The surface we are looking at is a mostly helical patch on a cupin domain-containing protein from Bacteroides. It offers a cluster of hydrophobic side chains, with arginines and serines alongside, and a minibinder of 71 residues lies across it.

Here is the target: MKRMGDDPDTAWTFNEKFGRKVMLLYHKLKNGCSNELSGSDNYRLFFLLKGAVRLKVGNDGEYLLGNGEFTLLPPGCSITCFALSGSGYVVINCNRIKVDSNVSYLEELKKDADKGITPCRQLPIRGRFMKVLTDFEYYPVSESMYPSLYDILFIYMRILYSKEELLSFLHPVLFDSRGKRRK

And here is the starting binder: DEEEEEEEKKLFALFRENLDSKVAKGDKKSLLRFIAVLQIIDSTESGKKFLKEFLDENGITSEEIYSVVNN

Backbone model:
């Protein structure tokens, strides 16, 4: 039997307290359980606030994400998240990562890419970032506010991580050419 | 601590840059949504002071912010 809201990508629910549709960005997964994140046209940030998980990206390999780490999920495929211990995580859709307020900063990072920066798959969550992300357990976000949330989180990333760290972490975004040139 | 204070100053500088840009472009919805999210996620005393000063400088009311949250 499938309940309303079981699909994590359709987490919008009506919240009586706020009188509007909202999305809970925070998710819990019990030890030994799995959750599937449906495919998205956009990159997603996956922040593991508690626990440990194994992420399977489409039909590619699997990798481990440890307590207090985050990773960038590629677009265009589903992600299977398997909890190696009781886990709490936040998923942010990066539909604006290549748009407007971040374009010049991303181009600055890309300029340095010719210096042989090695891509990295994950980063530790810095303390102030952890505080912000933990609060999402209690603060749902409306769809209209989501782009602003992303912009603000990107500002946190710009301050809390070095250009080298972000260049390595955002490498797939900076050189993403998937599907654009099919014919 | 001192490292946290320096990070905070840099954060507020970038927040201010983004807010000022939205004011200059006249993008009122984007401005109010940015403010609403910032109120939620940076709820420190210094963050509240920063935002209060910005709101006062620009004549932005709590009612305006609340209205955009309820889209």

The binder's first helix lays L11, L14 and F15 over the area around target I155, Y156 and I159. Its second helix gathers F34, V37, L38 and I41 around target I152, while binder E8 and D42 form salt bridges with target R128. Every structure and outcome we discuss is computed, and none has been checked by experiment. Each variant is compared with the current lead, which at first is the starting design.

## Variant 1: K10R

We begin in the first helix with K10R, at a lysine that rests against target I159. The modelled interaction is essentially unchanged, so we keep the lysine. Arginine rests on the same isoleucine, and presumably either long side chain can supply that contact.

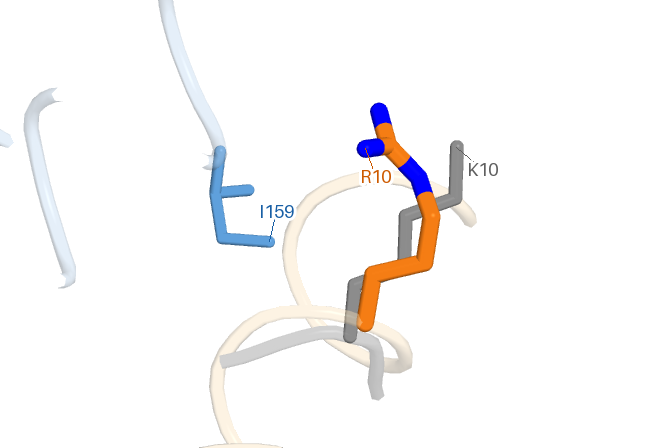
K10R beside target I159, with the old side chain in gray, the new one in orange and the target's residues in blue. Each close-up shows one of several predicted models, with close polar atoms joined by dashes; the description keeps to bonds found in a majority of the models.

## Variant 2: E7K

One turn earlier, E7K reverses the charge of a glutamate that only grazes target I159 and L160. The prediction shows neither gain nor loss, and E7 stays. The new lysine leans on target I159, but binder K10 lets go of it, so the contacts may simply be redistributed.

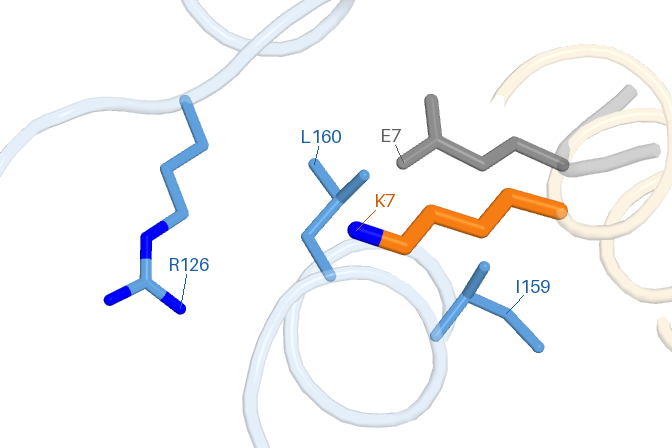
E7K with target R126, I159 and L160.

## Variant 3: F12M

Binder F12 makes only glancing contact with target R128, and F12M trades its ring for a flexible chain. Predicted binding holds level, leaving the current lead in place. Methionine finds no lasting partner on the target, which suggests that this position contributes little to the interface.

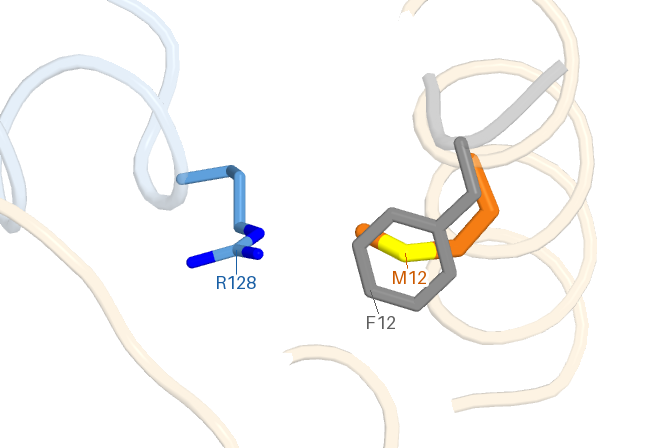
F12M near target R128.

## Variant 4: L11F

Next door, L11F puts a ring in place of a leucine nestled among target R128, I155, Y156 and I159. The modelled interaction gets stronger, and this variant becomes the current lead.

Phenylalanine keeps those partners and also reaches target L160. The larger, flat side chain probably fills this hydrophobic site more fully, even though binder F15 and N18 give up some contacts.

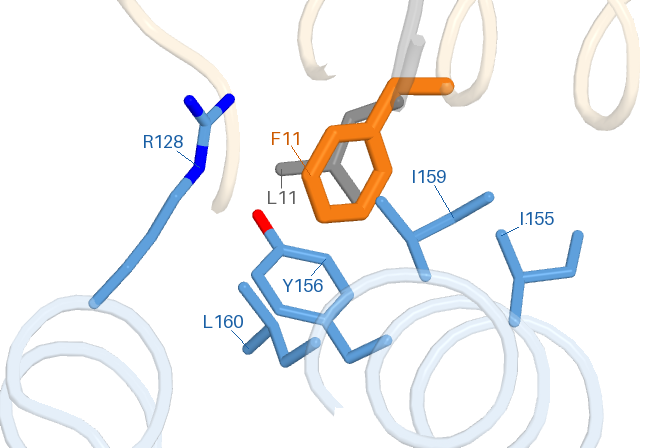
L11F among target R128, I155, Y156, I159 and L160.

## Variant 5: S30K

With F11 in place, we move to the second helix, where S30K lengthens a serine that just brushes target S148. The result is a large predicted loss, and the mutation is dropped. Lysine also does no more than brush S148, so the contacts do not explain the loss.

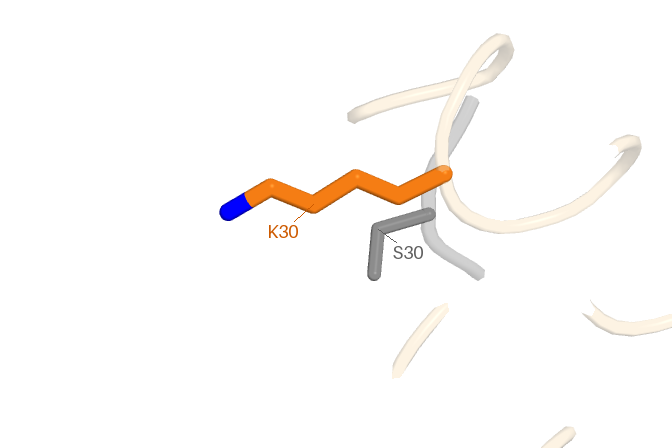
S30K, with no target residue near enough to be drawn.

## Variant 6: I40A

Farther along that helix, I40A cuts back to a methyl group an isoleucine that sits against target Y139. The modelled interaction becomes much weaker, so I40 is retained. Alanine has no stable contact with the target, and elsewhere binder F11 loses target I155 and binder R33 loses target S144. The isoleucine's bulk may help to seat the binder as a whole.

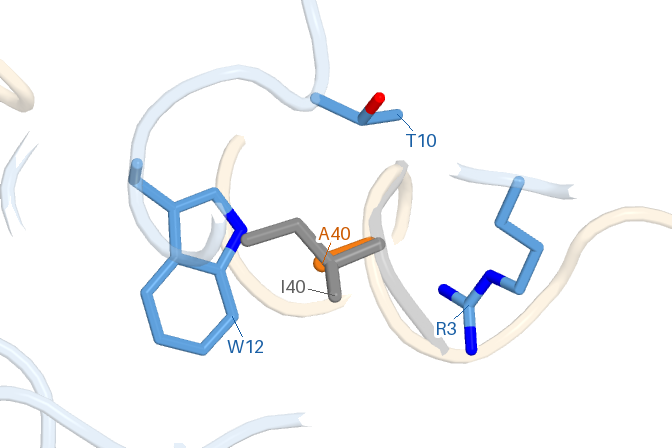
I40A with target R3, T10 and W12, the old binder overlaid on the new pose.

## Variant 7: L14Y

Back in the first helix, L14Y replaces a leucine that touches target I155, R158 and I159. This brings a large predicted loss, and we stay with leucine. Tyrosine reaches the same residues, but binder F11 comes away from target I155. One reading is that the bigger ring, with its polar hydroxyl, fits poorly here and disturbs its neighbour.

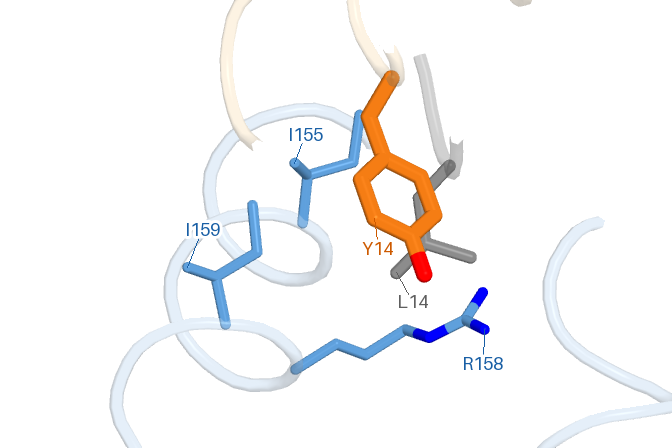
L14Y against target I155, R158 and I159.

## Variant 8: R33K

In the second helix, R33 lies along target S144 and M145, and R33K keeps its positive charge on a shorter side chain. The modelled interaction weakens, so the arginine remains. Lysine holds on to M145 but loses S144, and that missing contact may account for the difference.

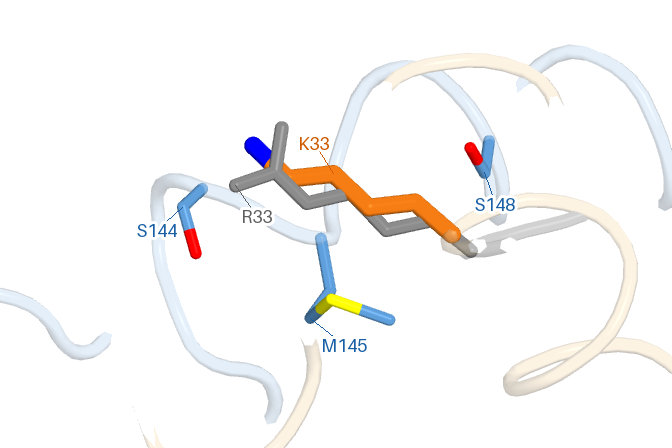
R33K with target S144, M145 and S148.

## Variant 9: V37Y

A turn later, V37Y introduces a large aromatic residue where valine meets target M145, L149 and I152. The predicted loss is large, and the current lead stands.

Tyrosine keeps those contacts and adds target F136 and V141, yet binder F11 again parts from target I155. The ring probably needs more room than the site offers and shifts the binder. Touching more residues need not mean fitting better.

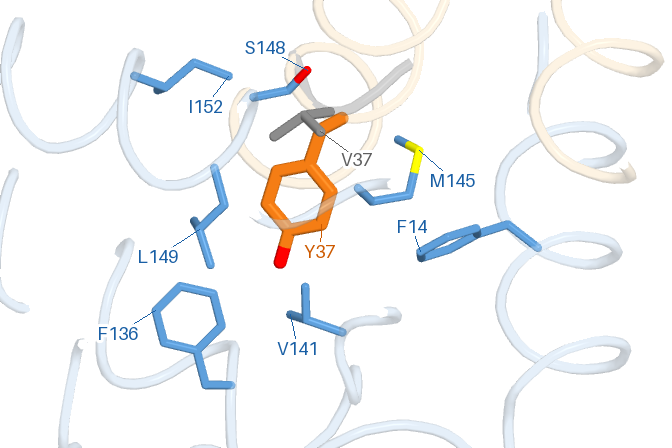
V37Y with target F136, V141, M145, L149 and I152 among the residues drawn, the old binder overlaid on the new pose.

## Variant 10: D42H

In the loop after the second helix, D42H replaces an aspartate that forms a salt bridge with target R128. Here we see a predicted gain, and H42 joins F11 in the current lead.

Histidine gives up the salt bridge and makes a hydrogen bond to target Y156. Binder E8 still pairs with R128, which may make the trade affordable. The aspartate also bonds to Y156 in the starting design, though, so histidine's advantage may lie in the geometry of that bond.

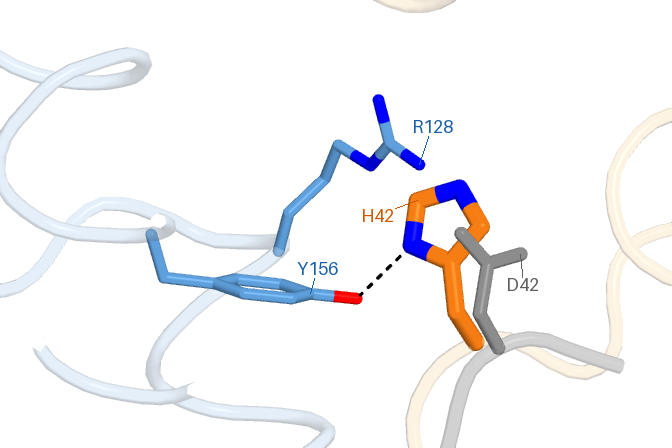
D42H with target R128 and Y156.

## Variant 11: N71E

At the binder's C-terminus, N71E places an acidic side chain where asparagine scarcely reaches target R20. Predicted binding is about the same, and the mutation is not kept. Glutamate hardly engages the arginine either, perhaps because a chain end is too mobile to hold a salt bridge.

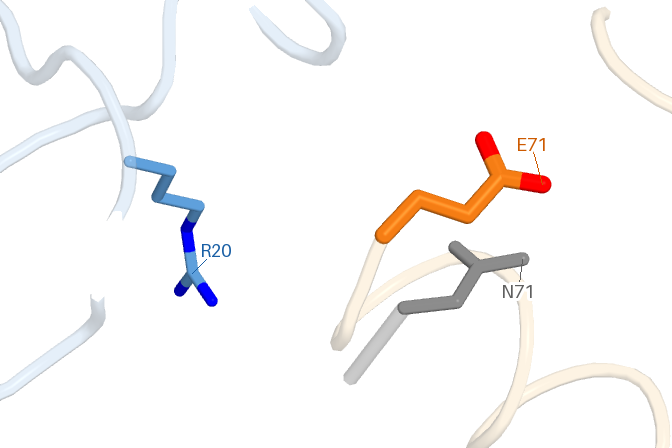
N71E near target R20.

## Variant 12: Y66E

In the fourth helix, Y66E swaps in a glutamate for a tyrosine that has no consistent contact with the target. The modelled interaction is no stronger or weaker to speak of, so Y66 stays. Glutamate also finds no partner, which probably explains why so different a residue is tolerated.

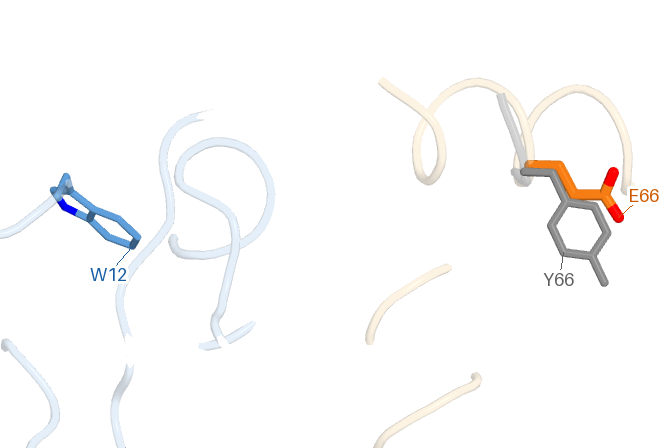
Y66E with target W12.

## Variant 13: K25Q

K25Q removes the charge from a lysine in the first helix that only skims target D100. We get no clear predicted gain or loss, and keep the lysine. Glutamine makes no regular contact with the target, suggesting that the loose pairing of charges is worth little.

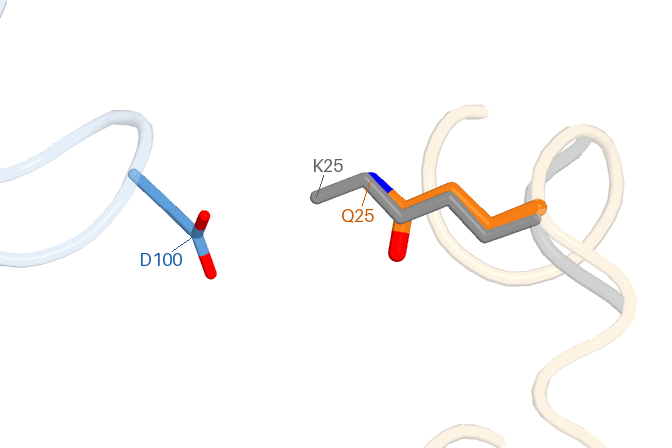
K25Q near target D100.

## Variant 14: R33K

Now R33K is made on the lead that carries H42, where the arginine still lies against target S144 and M145. This time the modelled interaction holds steady, and with nothing gained, R33 is kept.

Lysine touches M145 and now makes a hydrogen bond to the backbone of S144, while the backbone of binder V69 bonds to target R20. These contacts may offset the earlier cost. The same mutation can fare differently on a different lead.

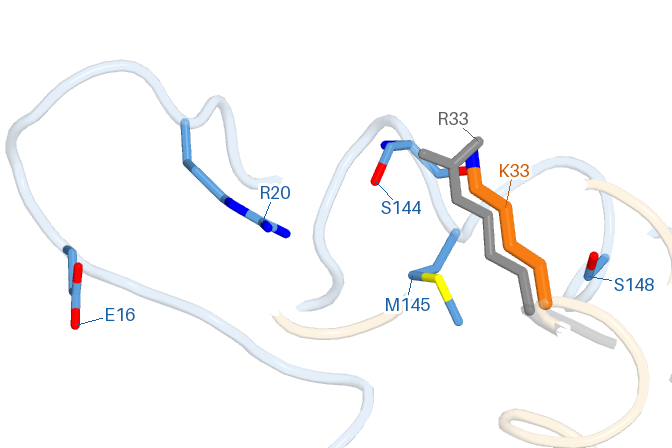
R33K with target E16, R20, S144, M145 and S148.

## Variant 15: E8D

In the first helix, E8D shortens the glutamate that forms a salt bridge with target R128. Predicted binding hardly moves, and E8 is carried on. Aspartate makes the same salt bridge, so the pairing seems to tolerate either length of acid.

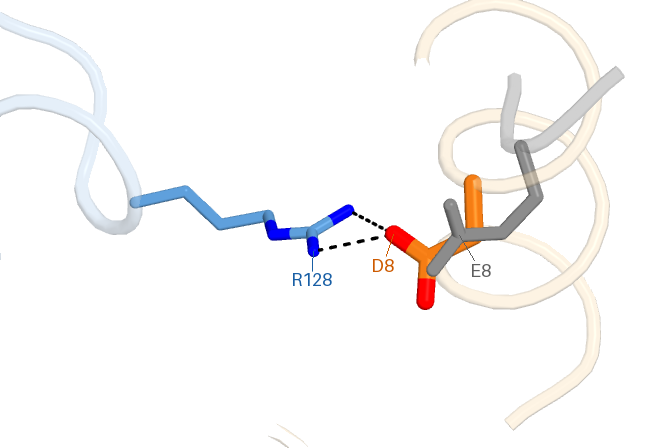
E8D beside target R128.

## Variant 16: S30Q

We return to binder S30, still only just in reach of target S148, and make S30Q. The prediction comes out level, so the serine stays. Glutamine's contact with S148 is just as faint. Since this longer, neutral residue is tolerated, lysine's charge may be the trouble in S30K, although the two mutations are made on different leads.

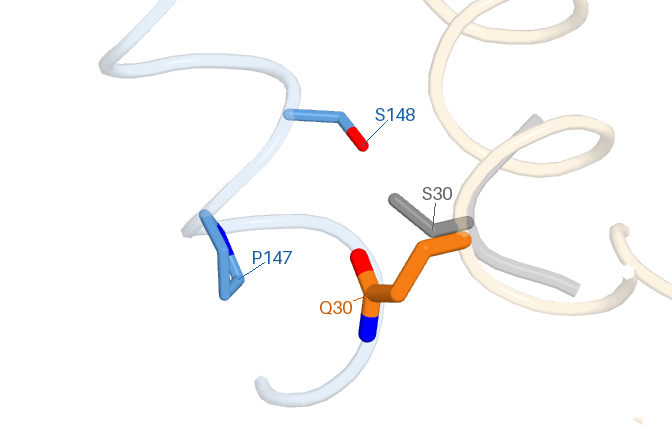
S30Q near target P147 and S148.

## Variant 17: F11L

F11L restores the original leucine, now alongside H42, where phenylalanine contacts target R128, I155, Y156, I159 and L160. The modelled interaction gets weaker, and we keep the ring. Leucine retains I155, Y156 and I159 but loses R128 and L160. This supports the idea that phenylalanine covers the site better, with either aspartate or histidine at binder position 42.

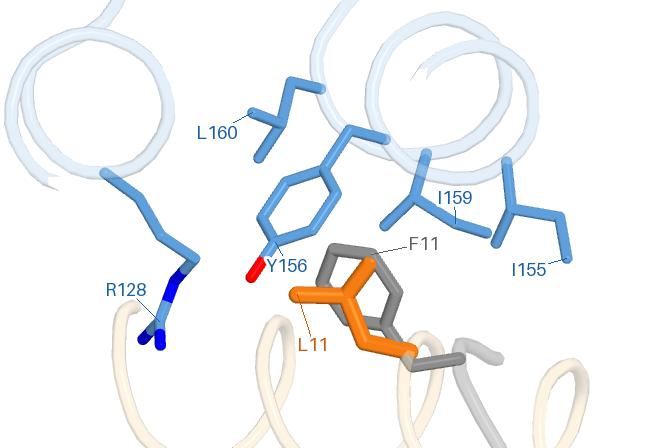
F11L among target R128, I155, Y156, I159 and L160.

## The design and its target

The best design overall is variant 10, which carries L11F and D42H. It shows a large predicted gain over the start, and its interface is modelled with confidence.

Here is its sequence: DEEEEEEEKKFFALFRENLDSKVAKGDKKSLLRFIAVLQIIHSTESGKKFLKEFLDENGITSEEIYSVVNN

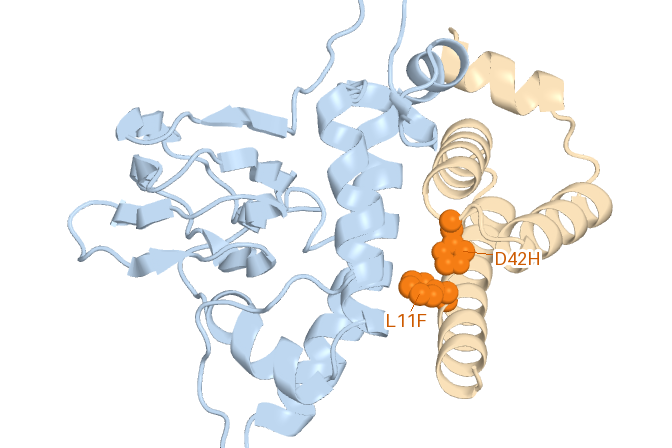
The whole final complex, with the target in pale blue, the binder in pale orange and the side chains from L11F and D42H as orange spheres.

So what does this target want? The predictions favor a closely fitted hydrophobic face on two helices. In the first, binder F11 spans target R128, I155, Y156, I159 and L160, supported by binder L14 and F15. In the second, binder F34, V37, L38 and I41 surround target I152, though of these only V37 is put to the test.

Around that core, the predictions favor histidine at binder position 42, facing target Y156. Either acid at position 8 can pair with target R128, and arginine is the safer choice at position 33, beside target S144 and M145. The mutations tried at binder positions 7, 10, 12, 25, 66 and 71 make little predicted difference.

What to avoid in the binder, on these predictions, is tyrosine at 14 or 37, alanine at 40 and lysine at 30. Side-chain size has to be matched site by site: an aromatic ring at 11, a leucine at 14, a compact valine at 37 and the bulk of isoleucine at 40.